Researcher: The target is a bacterial monooxygenase: MSSHPAHLTVIARFKARPGKEAIVRRELTALVAPTRAEKGCLNYDLHVSTDDPAAFLFHENWESEADLERHLQSAHVQAWRERSCELLAEPGEITRWWQTG

The starting nanobody, numbered sequentially along its chain, is: QWQLVESGGGLVQAGGSLRLSCTASGFTVSSYSVGWYRQTAGNEREWVAFITRSGETDYADSVKGRFTISRDNAKNTVYLQMNSLKPEDTAVYYCAARDRSRYYGDHWGQGTPVTVSS

The predicted pose of the binder on its target:
């Protein structure tokens, strides 16, 4: 039996600095269309917390770890990476998951 | 302490080959995605190649077909075999391991310079 399923699930979390919520939402939204066009992107869905308007989350699935790594090297992600340090309260967080059920 | 150390750089004629090494200490290199990057004076670092934990690889268009990334788990080392070198490949080459818990947190080596003479 394979040790990992057909696709990789990713949760990326971002917390905007006070007063930066609208800017962060706009910048993260701008990643959606170019990311969904990438090879191996199965979904790329932006969310905002029901309890904290500064907390954002991407729910993502990728065909492979290589597709995720290629995404992380993309121009649109690198541009966001450069702007994010002045906009986020803490470094962005990413976690990777295999589906087991 | 986590360290990555690059080696194998030097001066080489156009058309020649070099093999760069990136040796990890303090962590197991196969538990991370590892990439090679290069930087020329006055420019930002440019991604060159990566190898994932499972061994999948990819390359920047400018080096496809000429460079090969590989990993030797017994030596805790990632290699970049660079063939058919061109003067535009002249740069300082760095390896980096991606921090699995952070969107941006990479662990970098100090770099190894490569000069390709025409």

Modeller: All structures and outcomes here are computed predictions, not laboratory measurements.

Researcher: The first variant combines S101R and G105D in the binder's CDR3. What happens?

Modeller: Ser101 shares a backbone hydrogen bond with target Ile94, while Gly105 has no steady contact. The variant scores above the start and becomes the running best. Arg101 keeps that bond and adds a salt bridge to target Glu93, and Asp105 finds no steady partner. The bridge may help, but neither replacement is isolated.

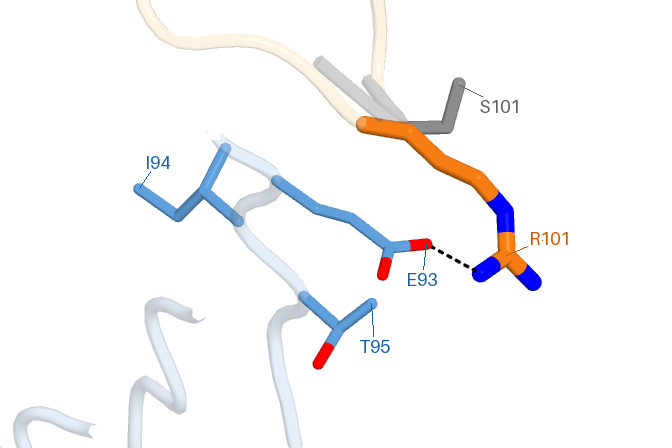
S101R beside target Glu93, Ile94 and Thr95, with the old side chain gray, the new one orange and target residues blue. The close-ups each come from a single predicted structure, whose polar contacts are dashed; the text follows the consensus of the predictions, so the two can differ.

Researcher: Building on that, what about Y103R?

Modeller: Binder Tyr103 nestles against target Ala12, Phe14, Leu72, Val77 and Gly92. The modelled interface deteriorates sharply, and no reliable pose emerges. A charged side chain probably suits this hydrophobic pocket poorly.

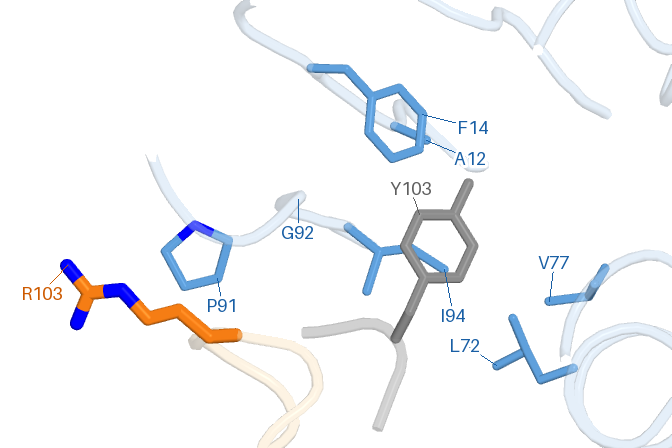
Y103R laid onto the earlier pose, near target Phe14, Leu72 and Val77.

Researcher: And T52H together with R100D?

Modeller: Thr52, in CDR2, rests against target Glu65 and Ala66, and binder Arg100 has a backbone hydrogen bond to target Arg96. The pair scores far below the running best. The binder's placement becomes uncertain, and either replacement could be responsible.

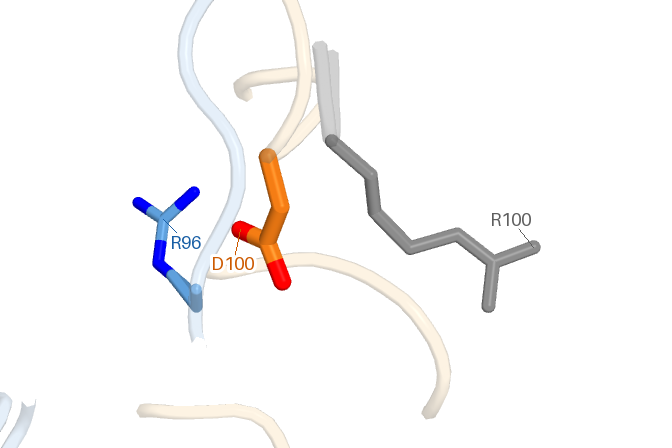
R100D with target Arg96.

Researcher: What does S33Y do in CDR1?

Modeller: Ser33 only grazes target Glu65 and Glu69. Tyrosine is predicted to be very damaging and leaves the docking unresolved. There may be too little room for a ring beside this target helix.

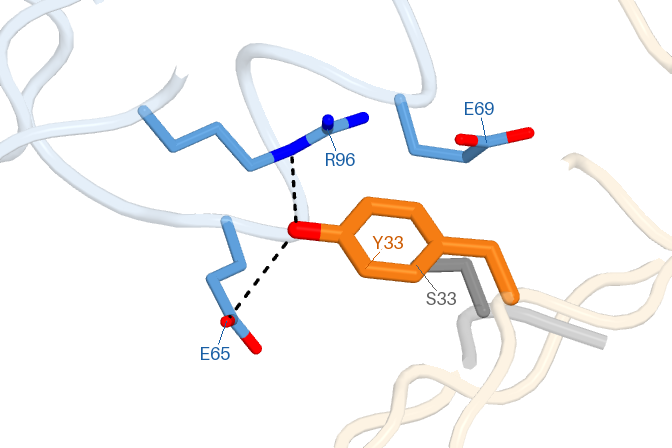
S33Y near target Glu65, Glu69 and Arg96.

Researcher: Back in CDR3, how does R98Y fare?

Modeller: Arg98 forms a salt bridge with target Glu69 and leans on Leu72, though it lies near the target's positive Arg96. The variant falls far below the running best, without a dependable pose. Losing the charge pairing is the likely cause.

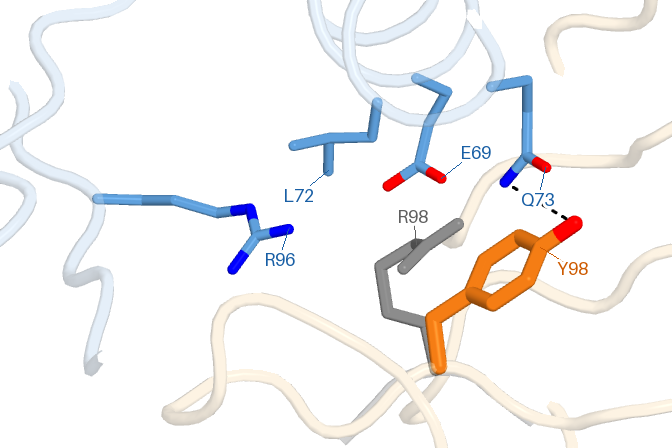
R98Y among target Glu69, Leu72 and Arg96.

Researcher: What happens with Y104G?

Modeller: Binder Tyr104 lies against target Arg81. The modelled interface improves, so this replacement is carried forward. Gly104 makes a backbone hydrogen bond to that arginine. Shedding the ring, or gaining glycine's flexibility, may let the loop settle closer to the helix.

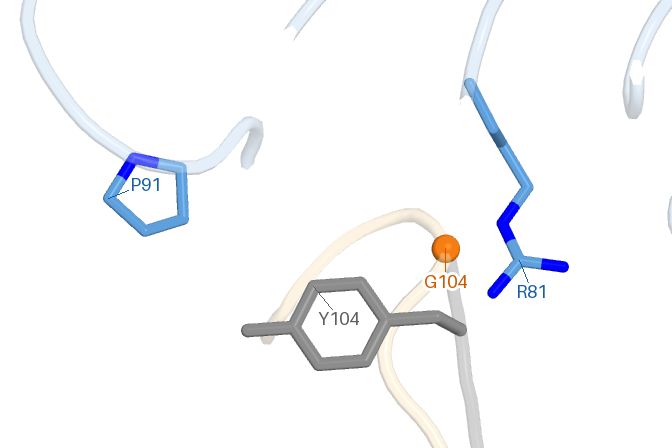
Y104G beside target Arg81 and Pro91.

Researcher: From there, what about R101Q with G104R?

Modeller: Binder Arg101 now shows just its backbone bond to target Ile94, and Gly104 has its bond to target Arg81. The combination is predicted to be highly damaging, with no settled arrangement. Arginine at 104 could crowd and repel target Arg81, though R101Q may also contribute.

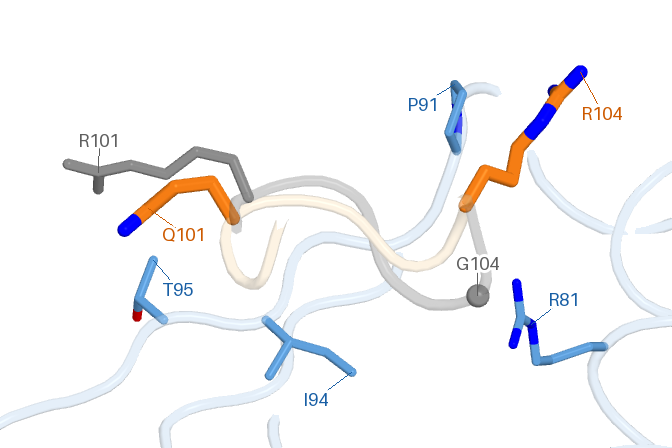
R101Q and G104R with target Arg81, Pro91 and Ile94.

Researcher: How about R53H in CDR2?

Modeller: Arg53 lies along target Glu65 and forms a salt bridge with it. Histidine scores far below the running best. It still hydrogen-bonds to Glu65, but binder Thr52 loses contact with target Ala66. Binder Ser33 gains a hydrogen bond to target Glu69, and binder Arg100 presses against the like-charged target Arg96. A shorter, mostly neutral side chain seems a poor substitute for the salt bridge.

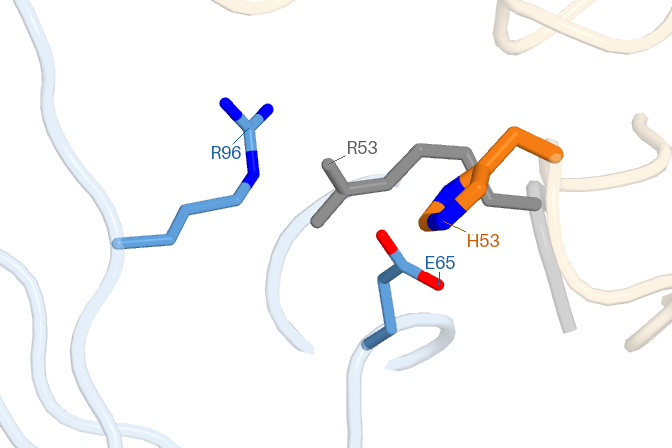
R53H near target Glu65 and Arg96.

Researcher: What does Y103P do?

Modeller: Binder Tyr103 now also reaches target Trp80, Arg81, Glu93 and Ile94, and its backbone pairs with that of target Gly92. With proline the modelled interface deteriorates severely, and the pose is unreliable. Proline lacks both the aromatic ring and a backbone NH, so packing and pairing could both suffer.

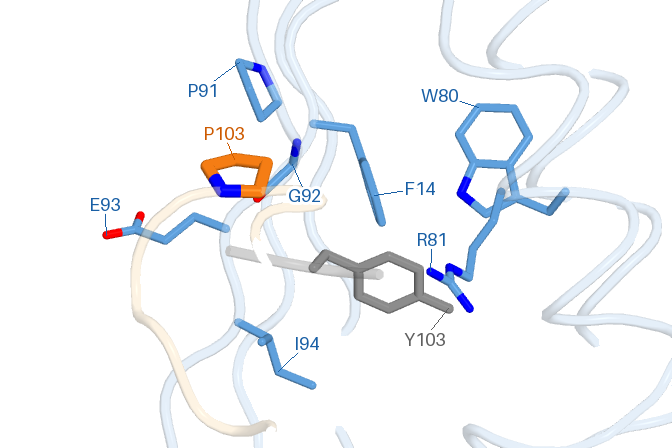
Y103P laid onto the earlier pose, near target Phe14, Trp80 and Gly92.

Researcher: And Y103T, which retains a hydroxyl?

Modeller: The tyrosine being replaced fills the same pocket. Threonine scores far below it, and the binder cannot be placed with confidence. Presumably a hydroxyl on a short side chain cannot stand in for the ring.

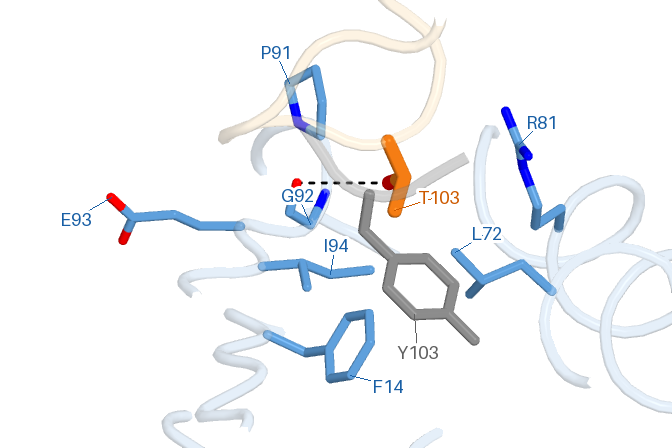
Y103T among target Phe14, Leu72 and Ile94.

Researcher: Further along CDR3, what about D106I?

Modeller: Asp106 has a salt bridge to target Arg81. The replacement is predicted to be strongly advantageous and joins the running best. Ile106 makes no lasting target contact, but binder Asp105 takes over the bridge, binder Tyr103 gains a backbone hydrogen bond to Arg81, and binder Arg98 no longer sits near that positive charge. The benefit therefore looks indirect, perhaps coming from a better arranged loop.

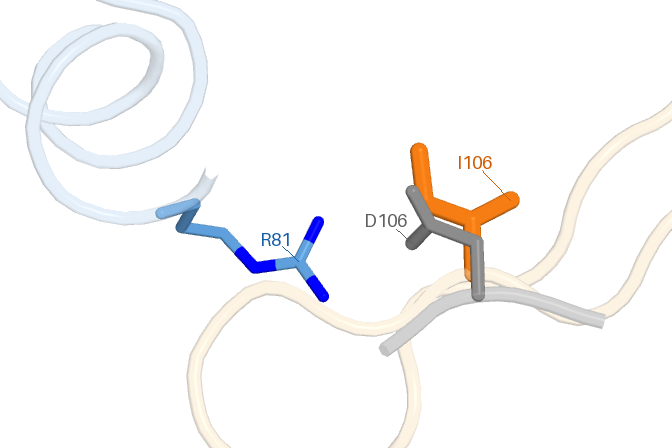
D106I with target Arg81.

Researcher: With that in place, how does R98N do?

Modeller: Binder Arg98 still pairs with target Glu69 and touches Leu72. Asparagine lands far below the running best, with the docking uncertain. Being short and neutral, it probably supplies neither the reach nor the charge.

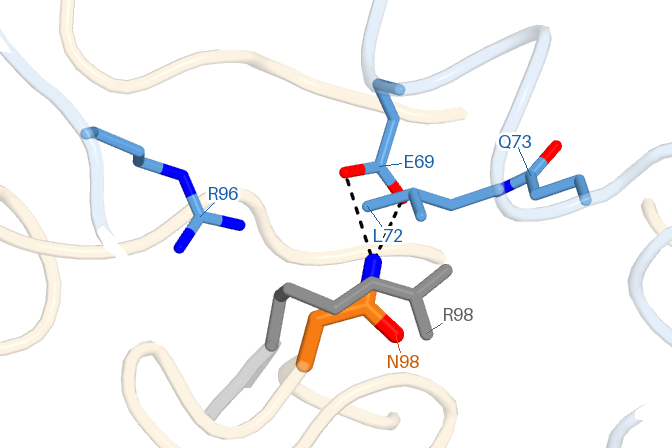
R98N near target Glu69, Leu72 and Gln73.

Researcher: And R98Y in this newer background?

Modeller: The same contacts with target Glu69 and Leu72 are at stake. Again the modelled interface deteriorates greatly and no trustworthy pose appears, suggesting that bulk alone cannot replace arginine.

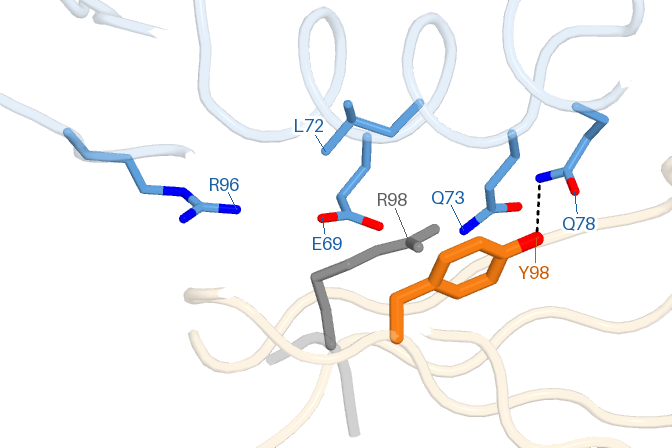
R98Y with target Glu69, Leu72 and Gln78.

Researcher: What about D99Q next door?

Modeller: Binder Asp99 only brushes target Arg96. The variant scores below the running best. Gln99 brushes it just as lightly, so the contacts do not explain the drop.

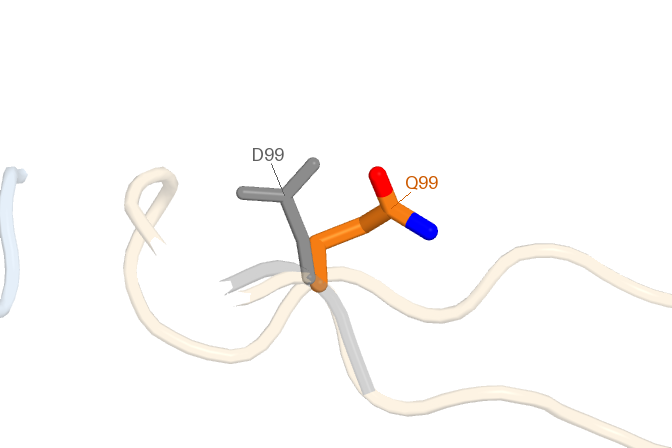
D99Q, with no target residue close enough to draw.

Researcher: What happens when F50S and D58Y are combined in CDR2?

Modeller: Phe50 covers Ala66, Glu69, Arg70 and Gln73 on a target helix, and binder Asp58 forms a salt bridge with that Arg70. Together the replacements are predicted to be severely damaging, leaving no clear pose. A broad packing surface and a complementary charge go at once, so their shares cannot be separated.

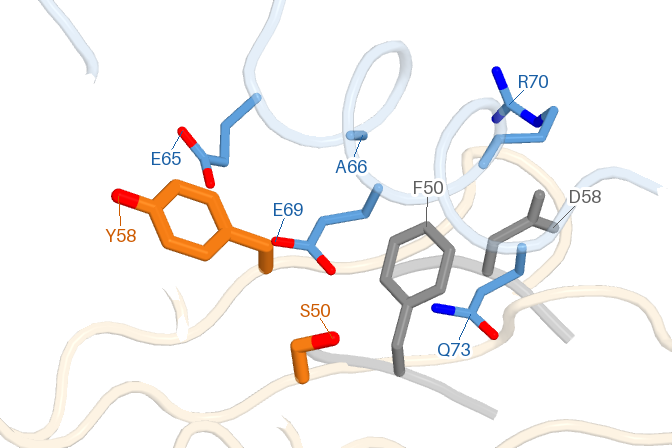
F50S and D58Y beside target Ala66, Glu69, Arg70 and Gln73.

Researcher: What if G104Y restores the starting tyrosine?

Modeller: Binder Gly104 has its backbone bond to target Arg81. The reversal scores far below the running best. Tyr104 touches target Phe14, Arg81, Ser84 and Gly92 and hydrogen-bonds to Ser84, but Arg81 loses its packing with binder Tyr103 and its bridge to binder Asp105. The ring apparently displaces interactions worth more than those it adds.

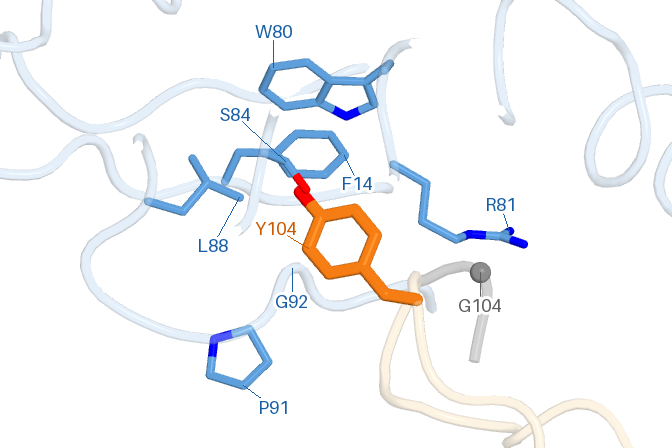
G104Y among target Phe14, Arg81, Ser84 and Gly92.

Researcher: How does D58T fare on its own?

Modeller: Binder Asp58 pairs with target Arg70. The modelled interface deteriorates steeply, and the binder's position is left in doubt. Threonine has no charge to offer, which suggests that this salt bridge matters in itself.

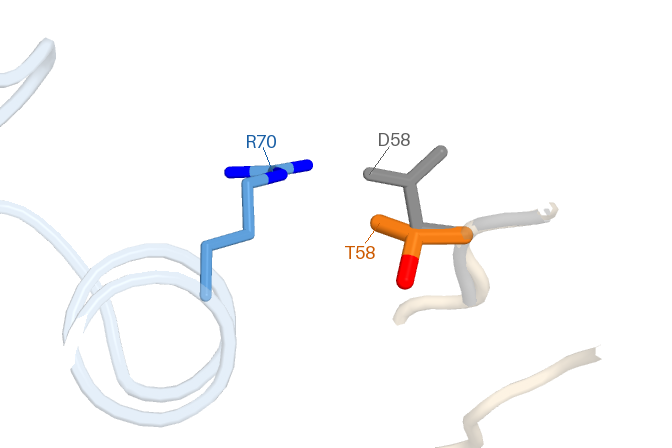
D58T laid onto the earlier pose, beside target Arg70.

Researcher: And Y103Q?

Modeller: Binder Tyr103 occupies its pocket, with backbone hydrogen bonds to target Gly92 and Arg81. Glutamine is predicted to be very damaging and gives no convincing pose. Like the other replacements here, it lacks the broad aromatic face that the pocket seems to need.

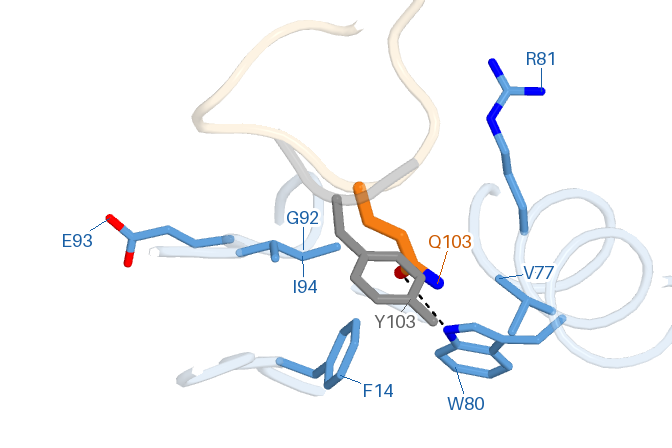
Y103Q near target Phe14, Val77, Trp80 and Gly92.

Researcher: What about S54Y with R100I?

Modeller: Ser54 in CDR2 and Arg100 in CDR3 make backbone hydrogen bonds to target Glu65 and Arg96, respectively. This variant scores far below the running best, and its docking is unresolved. Backbone bonds need no particular side chain, so the contacts offer no clear explanation, and neither replacement can be singled out.

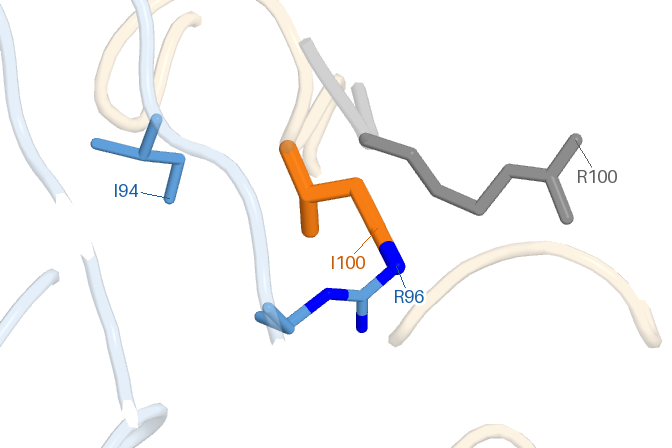
R100I with target Ile94 and Arg96.

Researcher: Which variant ranks highest overall?

Modeller: The one carrying S101R, Y104G, G105D and D106I. It scores far above the start and has a confidently predicted interface. Its sequence is: QWQLVESGGGLVQAGGSLRLSCTASGFTVSSYSVGWYRQTAGNEREWVAFITRSGETDYADSVKGRFTISRDNAKNTVYLQMNSLKPEDTAVYYCAARDRRRYGDIHWGQGTPVTVSS

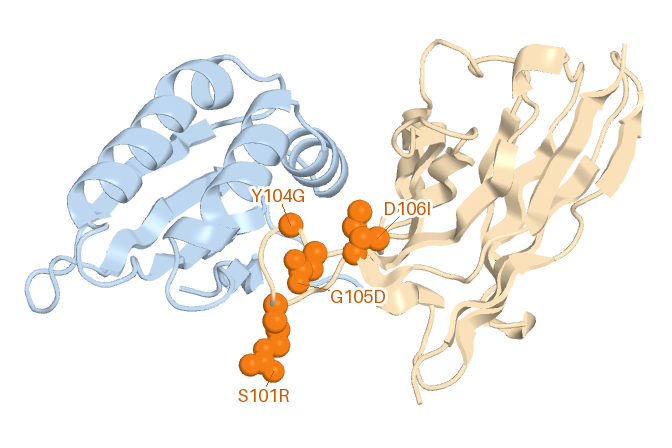
The whole final complex, with the target pale blue, the binder pale orange and side chains that differ from the start as orange spheres.

Researcher: So what does this target want from a binder?

Modeller: The predictions favor an aromatic anchor, binder Tyr103, in the pocket lined by target Phe14, Leu72, Val77 and Trp80. They also favor complementary charges along the adjoining helix: binder Arg53 for target Glu65, binder Arg98 for target Glu69, and binder Asp58 for target Arg70. Binder Phe50 covers the same helix, and framework Tyr37 and Trp47 meet target Gln73, although no variant isolates their contributions.

In CDR3, the backbones of binder residues 101 and 103 pair with target Ile94 and Gly92. Around target Arg81, the favored binder arrangement is glycine at 104, aspartate at 105 to form the salt bridge, and isoleucine rather than a second acid at 106.

The predictions argue against removing the ring at 103, neutralizing the charges at 53, 58, 98 or 99, and putting a bulky side chain such as tyrosine at 33 or 104.